Student: What is the target?

Tutor: A peptidase S24/S26A/S26B/S26C domain-containing protein from Alphaproteobacteria. The site spans the exposed edge of a strand, nearby hydrophobic side chains and an acidic loop. All structures and outcomes here are computed, not measured.

Student: The target sequence is: MSVSPFPSRSWAFEFCCGFPSPADDWIEDAIDVSRLVVTNPAATFLWRASGDCMTPTILDGDYLVCDRSLAPVSGEVVVAVVDGEPTVKRLTYVAGRPALSHDNPRALPFTPDPQSEISIWGVVAWSLRAHRPNR

The starting nanobody, numbered sequentially, is: QVQLVESGGGLVQAGGSLRLSCAASGFTFENSLFRWYRQAPGKEREWVAAIMDDESSTYYADSVKGRFTISRDNAKNTVYLQMNSLKPEDTAVYYCNVFVFEPLRLAEQYWGQGTQVTVSA

Computed backbone of the complex, before any changes:
Amino acid sequence: MSVSPFPSRSWAFEFCCGFPSPADDWIEDAIDVSRLVVTNPAATFLWRASGDCMTPTILDGDYLVCDRSLAPVSGEVVVAVVDGEPTVKRLTYVAGRPALSHDNPRALPFTPDPQSEISIWGVVAWSLRAHRPNR
Amino acid sequence: QVQLVESGGGLVQAGGSLRLSCAASGFTFENSLFRWYRQAPGKEREWVAAIMDDESSTYYADSVKGRFTISRDNAKNTVYLQMNSLKPEDTAVYYCNVFVFEPLRLAEQYWGQGTQVTVSA
């Protein structure tokens, strides 16, 4: 049994876990992670995701970088307030009207009571996921 | 430390009024989403009302619309629940709840200890 340091190039799987080649650009420009994820510090807030309604896009325990200065656009993830409860949802437009949905195909559809009061609190620009469990 | 202290509960006759207060400390009051919840004996806690940080966006459960008004006084760091036309089914422990959000900080949720409201027939 041999171990290769590189993925096999035998067929369509070769790009599943690849990275761009960073060597030429890495040395000249360091990445400041906070500037990467925070565009407007005064309007940027952090939330901790809970539950599985946005699985696999957002998992339980992910950190959400939410920017309140952004106008929501169809297809974006938002923090919404639904009957006073902050929650994370996908914003889309159906027949020109805004709609909120879960990304999890196994979750019950988001079907709020017609009298439910809903507002968009901010746009989720990033989600950050730790792969090492948080202590 | 974030603290929420409810007050203003008591015994009142049906049709009467009470005003609950939630005095808040330990955070920038303006950076908050406040809610009132209530829990009757043997029942699950239920949401009653919410007020956003912009003071004008208010939300109410159907069971209290038109009777209850949530408000906030940023100068006094206090949230109010004005309860009018009270009914025996409004009898519960009322809890103040807050989501605190500040720029570049993790949003966190806090609960008060509750205040009893009893509405007699």

What about Arg35Gln + Asp53Gln in the binder? Arg35 forms a salt bridge with target Glu85 and hydrogen-bonds to Gly84's backbone, while Asp53 pairs with target Arg68.

Tutor: This variant scores far below the starting design, our baseline, and has no reliable pose. Neutral glutamines cannot form either salt bridge, which may explain it.

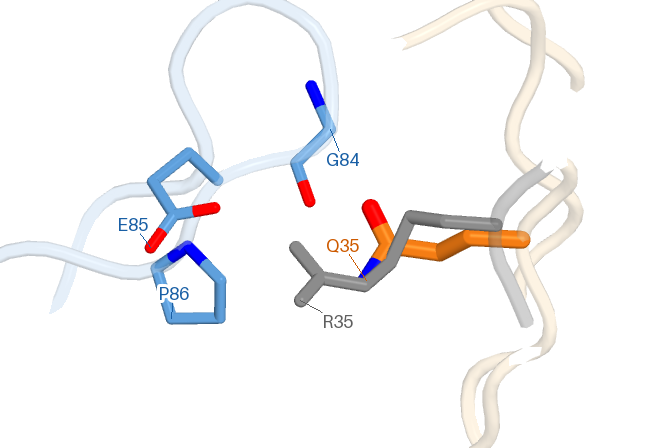
Arg35Gln near target Gly84, Glu85 and Pro86, with the old side chain gray, the new one orange and the target blue. Only one of the repeated predictions is pictured each time, with dashes for its possible hydrogen bonds; the description keeps to bonds found in a majority of the models.

Student: And Leu33Asn + Arg35Thr + Thr58Ser? Besides Arg35, this replaces Leu33, resting on target Pro86, and Thr58, grazing target Glu117.

Tutor: The calculation strongly disfavors it and cannot place the binder confidently. Losing a hydrophobic contact and a charge together may be responsible.

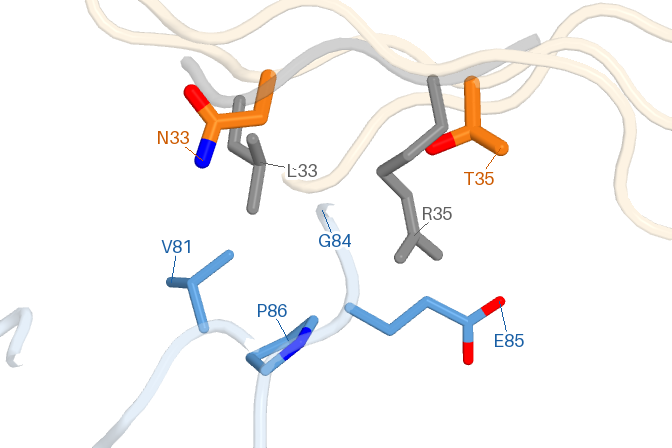
Arg35Thr and Leu33Asn near target Val81, Gly84, Glu85 and Pro86.

Student: What of Asp53Gly + Arg105Asn + Ala107His? Asp53 has its salt bridge. Binder residues 105 and 107 bond backbone to backbone with target Leu46, and Ala107 touches target Trp47.

Tutor: It ranks worse. The new residues at 105 and 107 keep those contacts, but Gly53 has no lasting partner. The missing salt bridge is one possible cause.

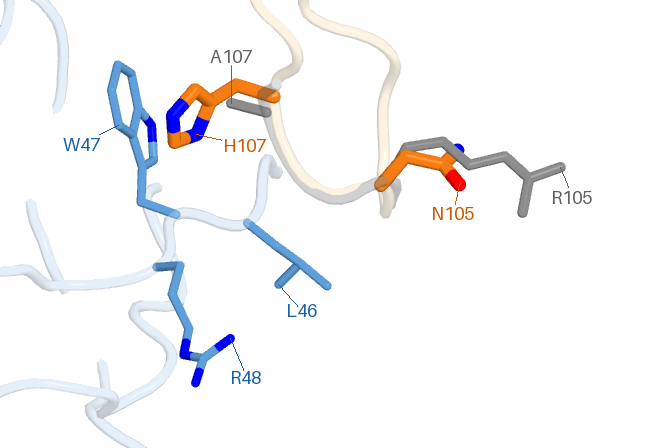
Ala107His and Arg105Asn near target Leu46, Trp47 and Arg48.

Student: How does Leu104Phe fare? The leucine nestles against target Val38, Pro41 and Thr44, and bonds to Thr44 through the backbone.

Tutor: The modelled interface deteriorates. The backbone bond survives, but packing against Thr44 goes, and binder Pro103 loses target Ala42. The rigid ring probably fits less snugly.

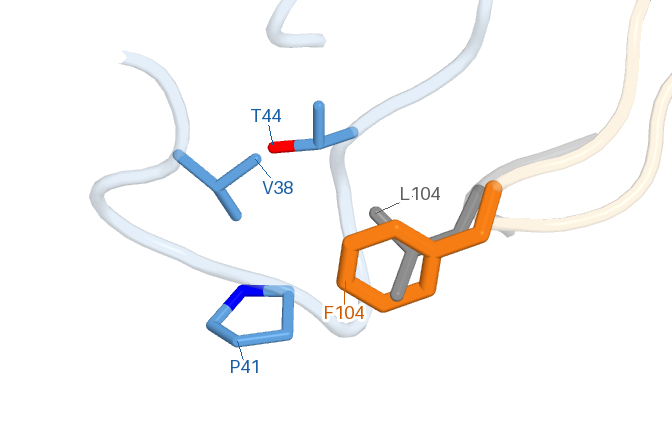
Leu104Phe near target Val38, Pro41 and Thr44.

Student: What about Phe99Gly, where the ring lies against target Trp47 and Pro86?

Tutor: By the model, it is much less likely to bind. Glycine makes no stable contact. Binder Phe101 now reaches Trp47, but apparently cannot make up for the missing ring.

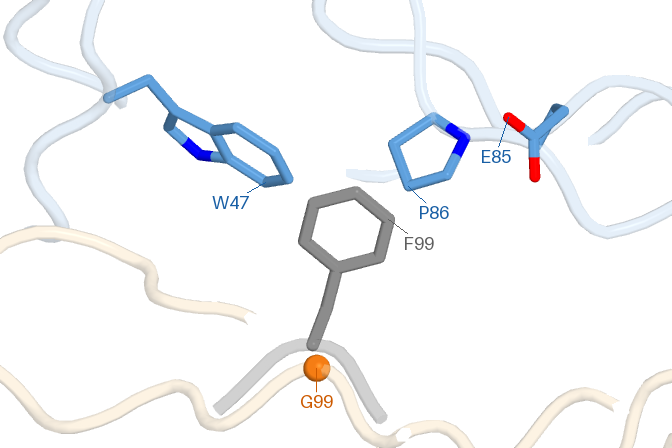
Phe99Gly near target Trp47, Glu85 and Pro86.

Student: And Leu33Ser alone, at the contact with target Pro86?

Tutor: It ranks far worse. Serine holds no consistent contact, suggesting that a small polar group cannot replace leucine's hydrophobic cover.

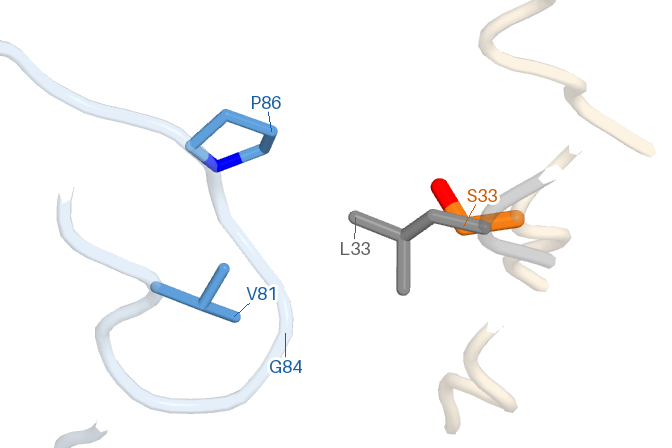
Leu33Ser near target Val81, Gly84 and Pro86.

Student: What happens with Asp53Ala + Glu102Arg + Leu104Tyr? Asp53 pairs with target Arg68, Glu102 brushes Thr44 and Phe45, and Leu104 sits by Val38 and Pro41.

Tutor: It scores far below the baseline, with no dependable pose. A lost salt bridge and another ring at 104 could both contribute.

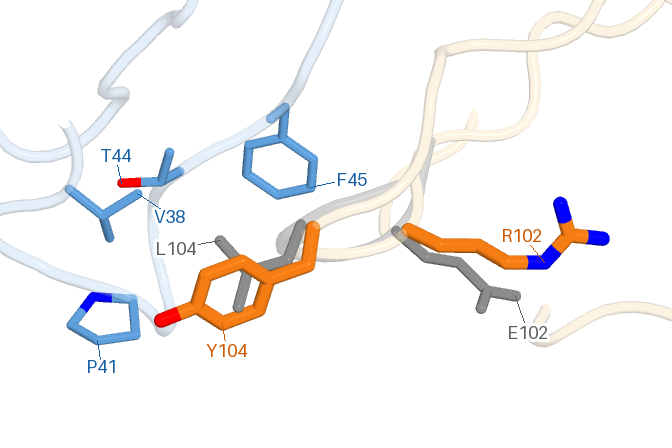
Leu104Tyr and Glu102Arg near target Val38, Pro41, Thr44 and Phe45.

Student: And Leu33Val + Met52Asn + Glu102Trp? Leu33 meets target Pro86, Met52 covers Val81, and Glu102 is peripheral.

Tutor: This is heavily disfavored by the calculation, and its placement is uncertain. Shorter side chains at 33 and 52 may leave hydrophobic surface uncovered.

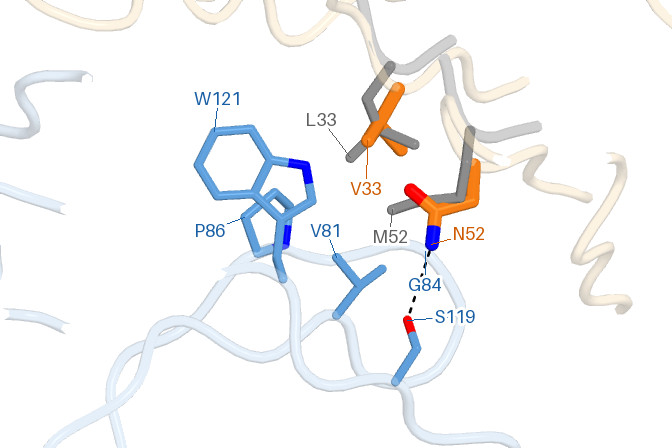
Met52Asn and Leu33Val near target Val81, Gly84, Pro86, Ser119 and Trp121.

Student: What about Phe99Leu + Pro103Lys? Phe99 touches target Trp47 and Pro86, while Pro103 touches Ala42 and Phe45.

Tutor: The pair ranks worse. Both replacements keep those partners, though binder Leu33 loses Pro86. Less aromatic surface or a looser loop might account for it.

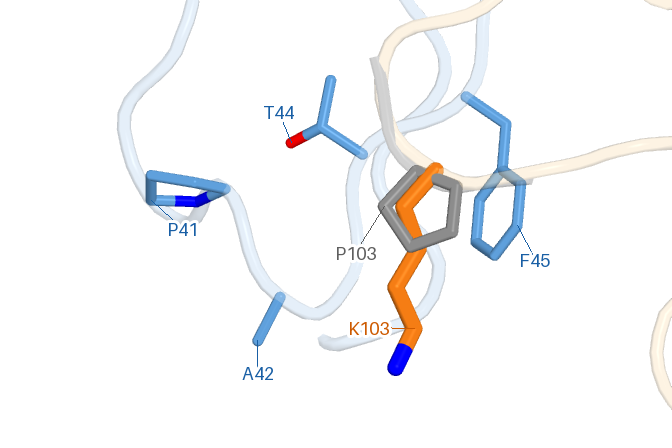
Pro103Lys near target Pro41, Ala42, Thr44 and Phe45.

Student: And Arg35Thr + Glu102Tyr? Arg35 grips target Gly84 and Glu85, while Glu102 skims Thr44 and Phe45.

Tutor: The model makes it less likely to bind. Tyr102 stays peripheral, and Thr35 only grazes Gly84, so the lost salt bridge and hydrogen bond are the likelier cause.

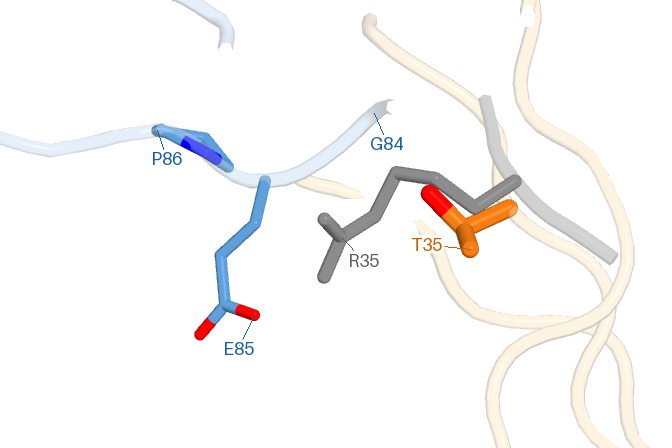
Arg35Thr near target Gly84, Glu85 and Pro86.

Student: How about Tyr59Ser? The tyrosine leans on target Glu117 and hydrogen-bonds to Ser119.

Tutor: The modelled interface improves, and this becomes the baseline. Serine keeps the Glu117 contact but loses the hydrogen bond. The contacts don't explain the gain, though a smaller residue might relieve crowding.

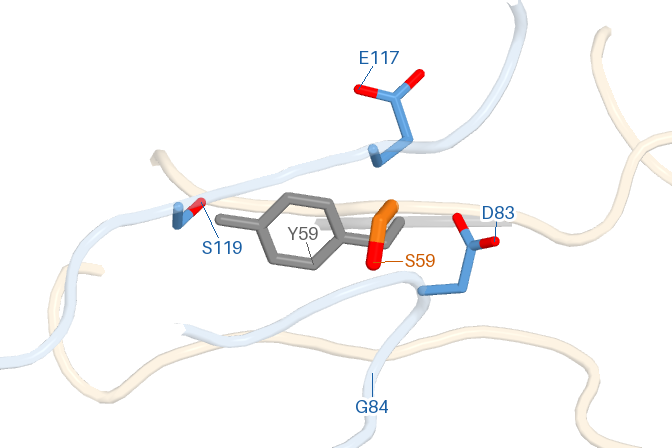
Tyr59Ser near target Asp83, Gly84, Glu117 and Ser119.

Student: What of Leu106Tyr? This leucine touches target Leu46, Trp47, Arg48 and Tyr63.

Tutor: It scores below the new baseline. Tyrosine retains only Leu46 and Tyr63, so a flat ring seems to fill this spot less well than a branched chain.

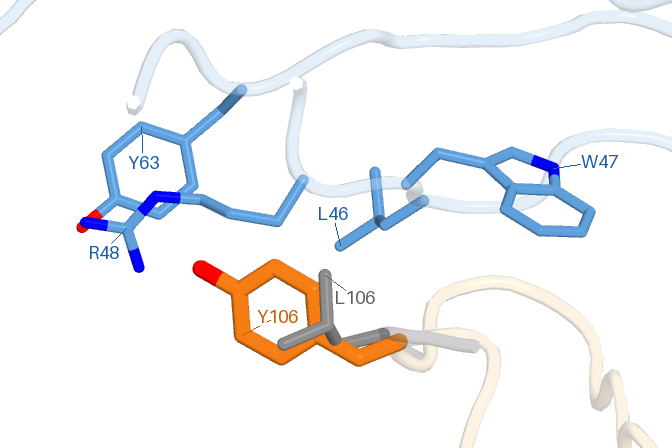
Leu106Tyr near target Leu46, Trp47, Arg48 and Tyr63.

Student: And Pro103Asn, where proline rests on target Ala42 and Phe45?

Tutor: The calculation disfavors it. Asparagine keeps both contacts and adds a hydrogen bond to Ala42's backbone, but binder Leu104 loses target Pro41. Proline's rigidity may matter more than the added bond.

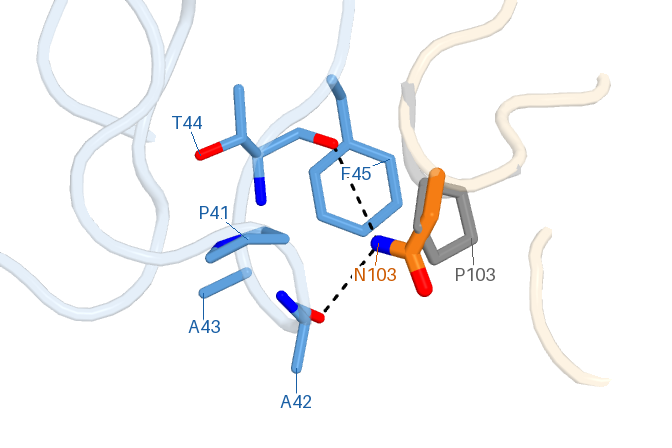
Pro103Asn near target Pro41, Ala42, Ala43, Thr44 and Phe45.

Student: What about Ser57Thr + Phe99Trp? Ser57 has no regular partner, and Phe99 lies against target Trp47 and Pro86.

Tutor: This ranks better, so both changes carry forward. Thr57 lightly touches target Glu117 and Ser119, and Trp99 keeps the old partners. A broader ring plausibly covers them better, although neither change is tested alone.

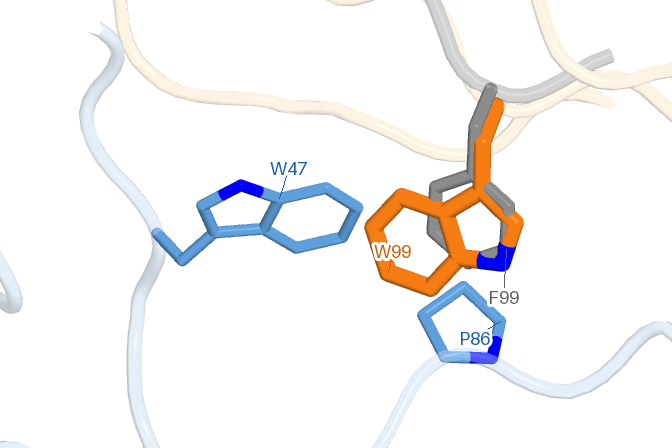
Phe99Trp near target Trp47 and Pro86.

Student: And Ser59Arg + Phe101Pro? Ser59 touches target Glu117, and Phe101 contacts Phe45 and Trp121.

Tutor: The modelled interface deteriorates sharply. Yet Arg59 gains a salt bridge with Glu117 and a hydrogen bond to Ser119, Pro101 adds Trp47, and binder Asn31 reaches Phe45 and Arg68. These contacts don't explain the drop; renewed bulk at 59 or losing the aromatic ring at 101 might.

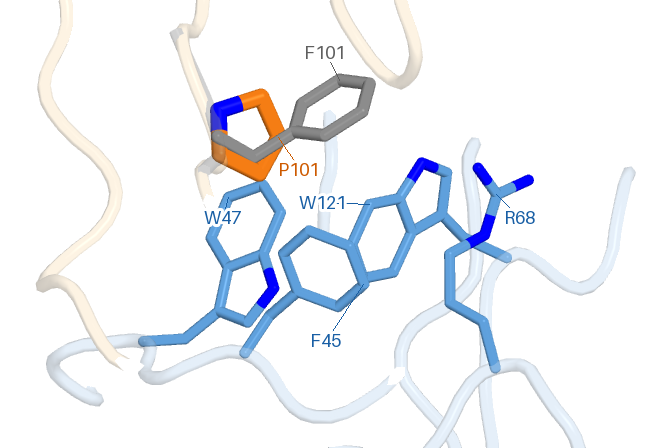
Phe101Pro near target Phe45, Trp47, Arg68 and Trp121.

Student: What about Arg35Lys + Phe101Trp + Ala107Ser? Arg35 holds target Gly84 and Glu85, Phe101 meets Phe45 and Trp121, and Ala107 meets Leu46 and Trp47.

Tutor: It scores above the baseline and replaces it. All those contacts persist, and Ser107 adds a hydrogen bond to Leu46's backbone. Binder Ser59 now bonds to target Asp83, while Leu33 trades Pro86 for Gly84. The larger ring and extra bonds may help, but the credit cannot be divided.

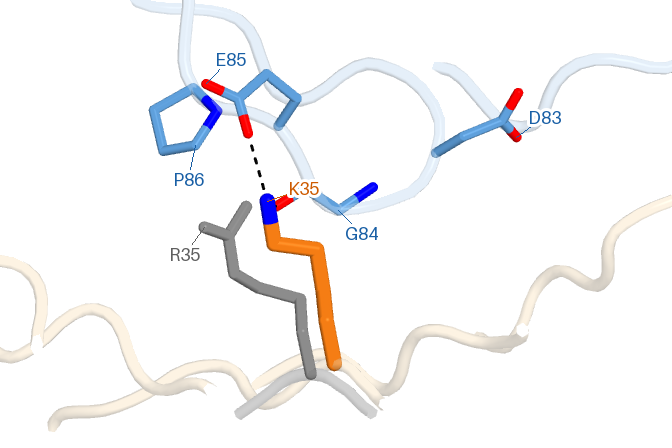
Arg35Lys near target Asp83, Gly84, Glu85 and Pro86.

Student: And Trp101Leu + Glu102Trp + Leu106Trp? Trp101 touches target Phe45 and Trp121, Glu102 grazes Thr44 and Phe45, and Leu106 contacts Leu46, Trp47, Arg48 and Tyr63.

Tutor: It is far less likely to bind, by the model. Leu101 adds Trp47 and Trp102 stays marginal, but Trp106 loses Arg48, and binder Lys35 loses its bond to Gly84. Removing a ring at 101 and introducing one at 106 may both spoil the fit.

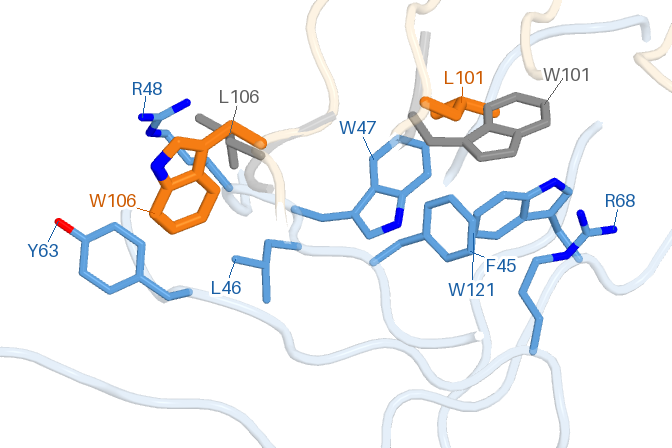
Leu106Trp and Trp101Leu near target Phe45, Leu46, Trp47, Arg48, Tyr63, Arg68 and Trp121.

Student: Which design is best overall?

Tutor: The one carrying Arg35Lys + Ser57Thr + Tyr59Ser + Phe99Trp + Phe101Trp + Ala107Ser. It ranks far better than the start, with a confidently predicted interface.

Its sequence is: QVQLVESGGGLVQAGGSLRLSCAASGFTFENSLFKWYRQAPGKEREWVAAIMDDESTTSYADSVKGRFTISRDNAKNTVYLQMNSLKPEDTAVYYCNVWVWEPLRLSEQYWGQGTQVTVSA

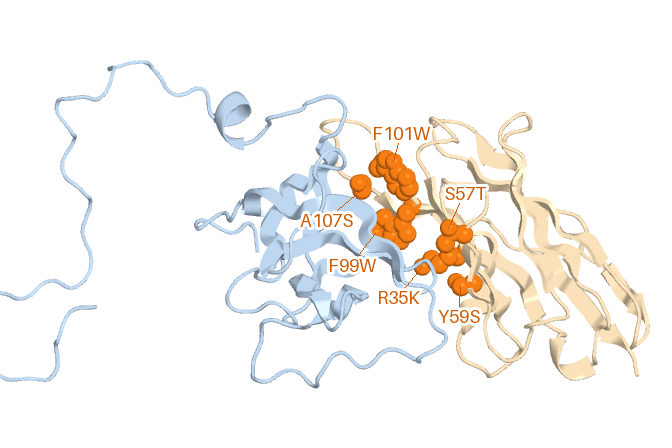
The final complex, with the target pale blue, the binder pale orange and side chains that differ from the start as orange spheres.

Student: So what does this target want from a binder?

Tutor: The predictions favor a CDR3 loop that pairs its backbone with target Thr44 and Leu46. Proline suits binder position 103, and leucines suit 104 and 106. Large aromatics appear preferred at 99, against target Trp47 and Pro86, and at 101, against Phe45 and Trp121.

Elsewhere, the favored binder keeps leucine at 33 and a small serine at 59. On evidence from combined changes, it also has a positive charge at 35 for target Glu85, aspartate at 53 for Arg68, methionine at 52 over Val81, and serine at 107 beside Leu46.

The calculations argue against stripping side-chain bulk from 33 or 99, neutralizing those charges, or putting rings at 104 and 106. An added hydrogen bond or salt bridge does not by itself ensure better predicted binding.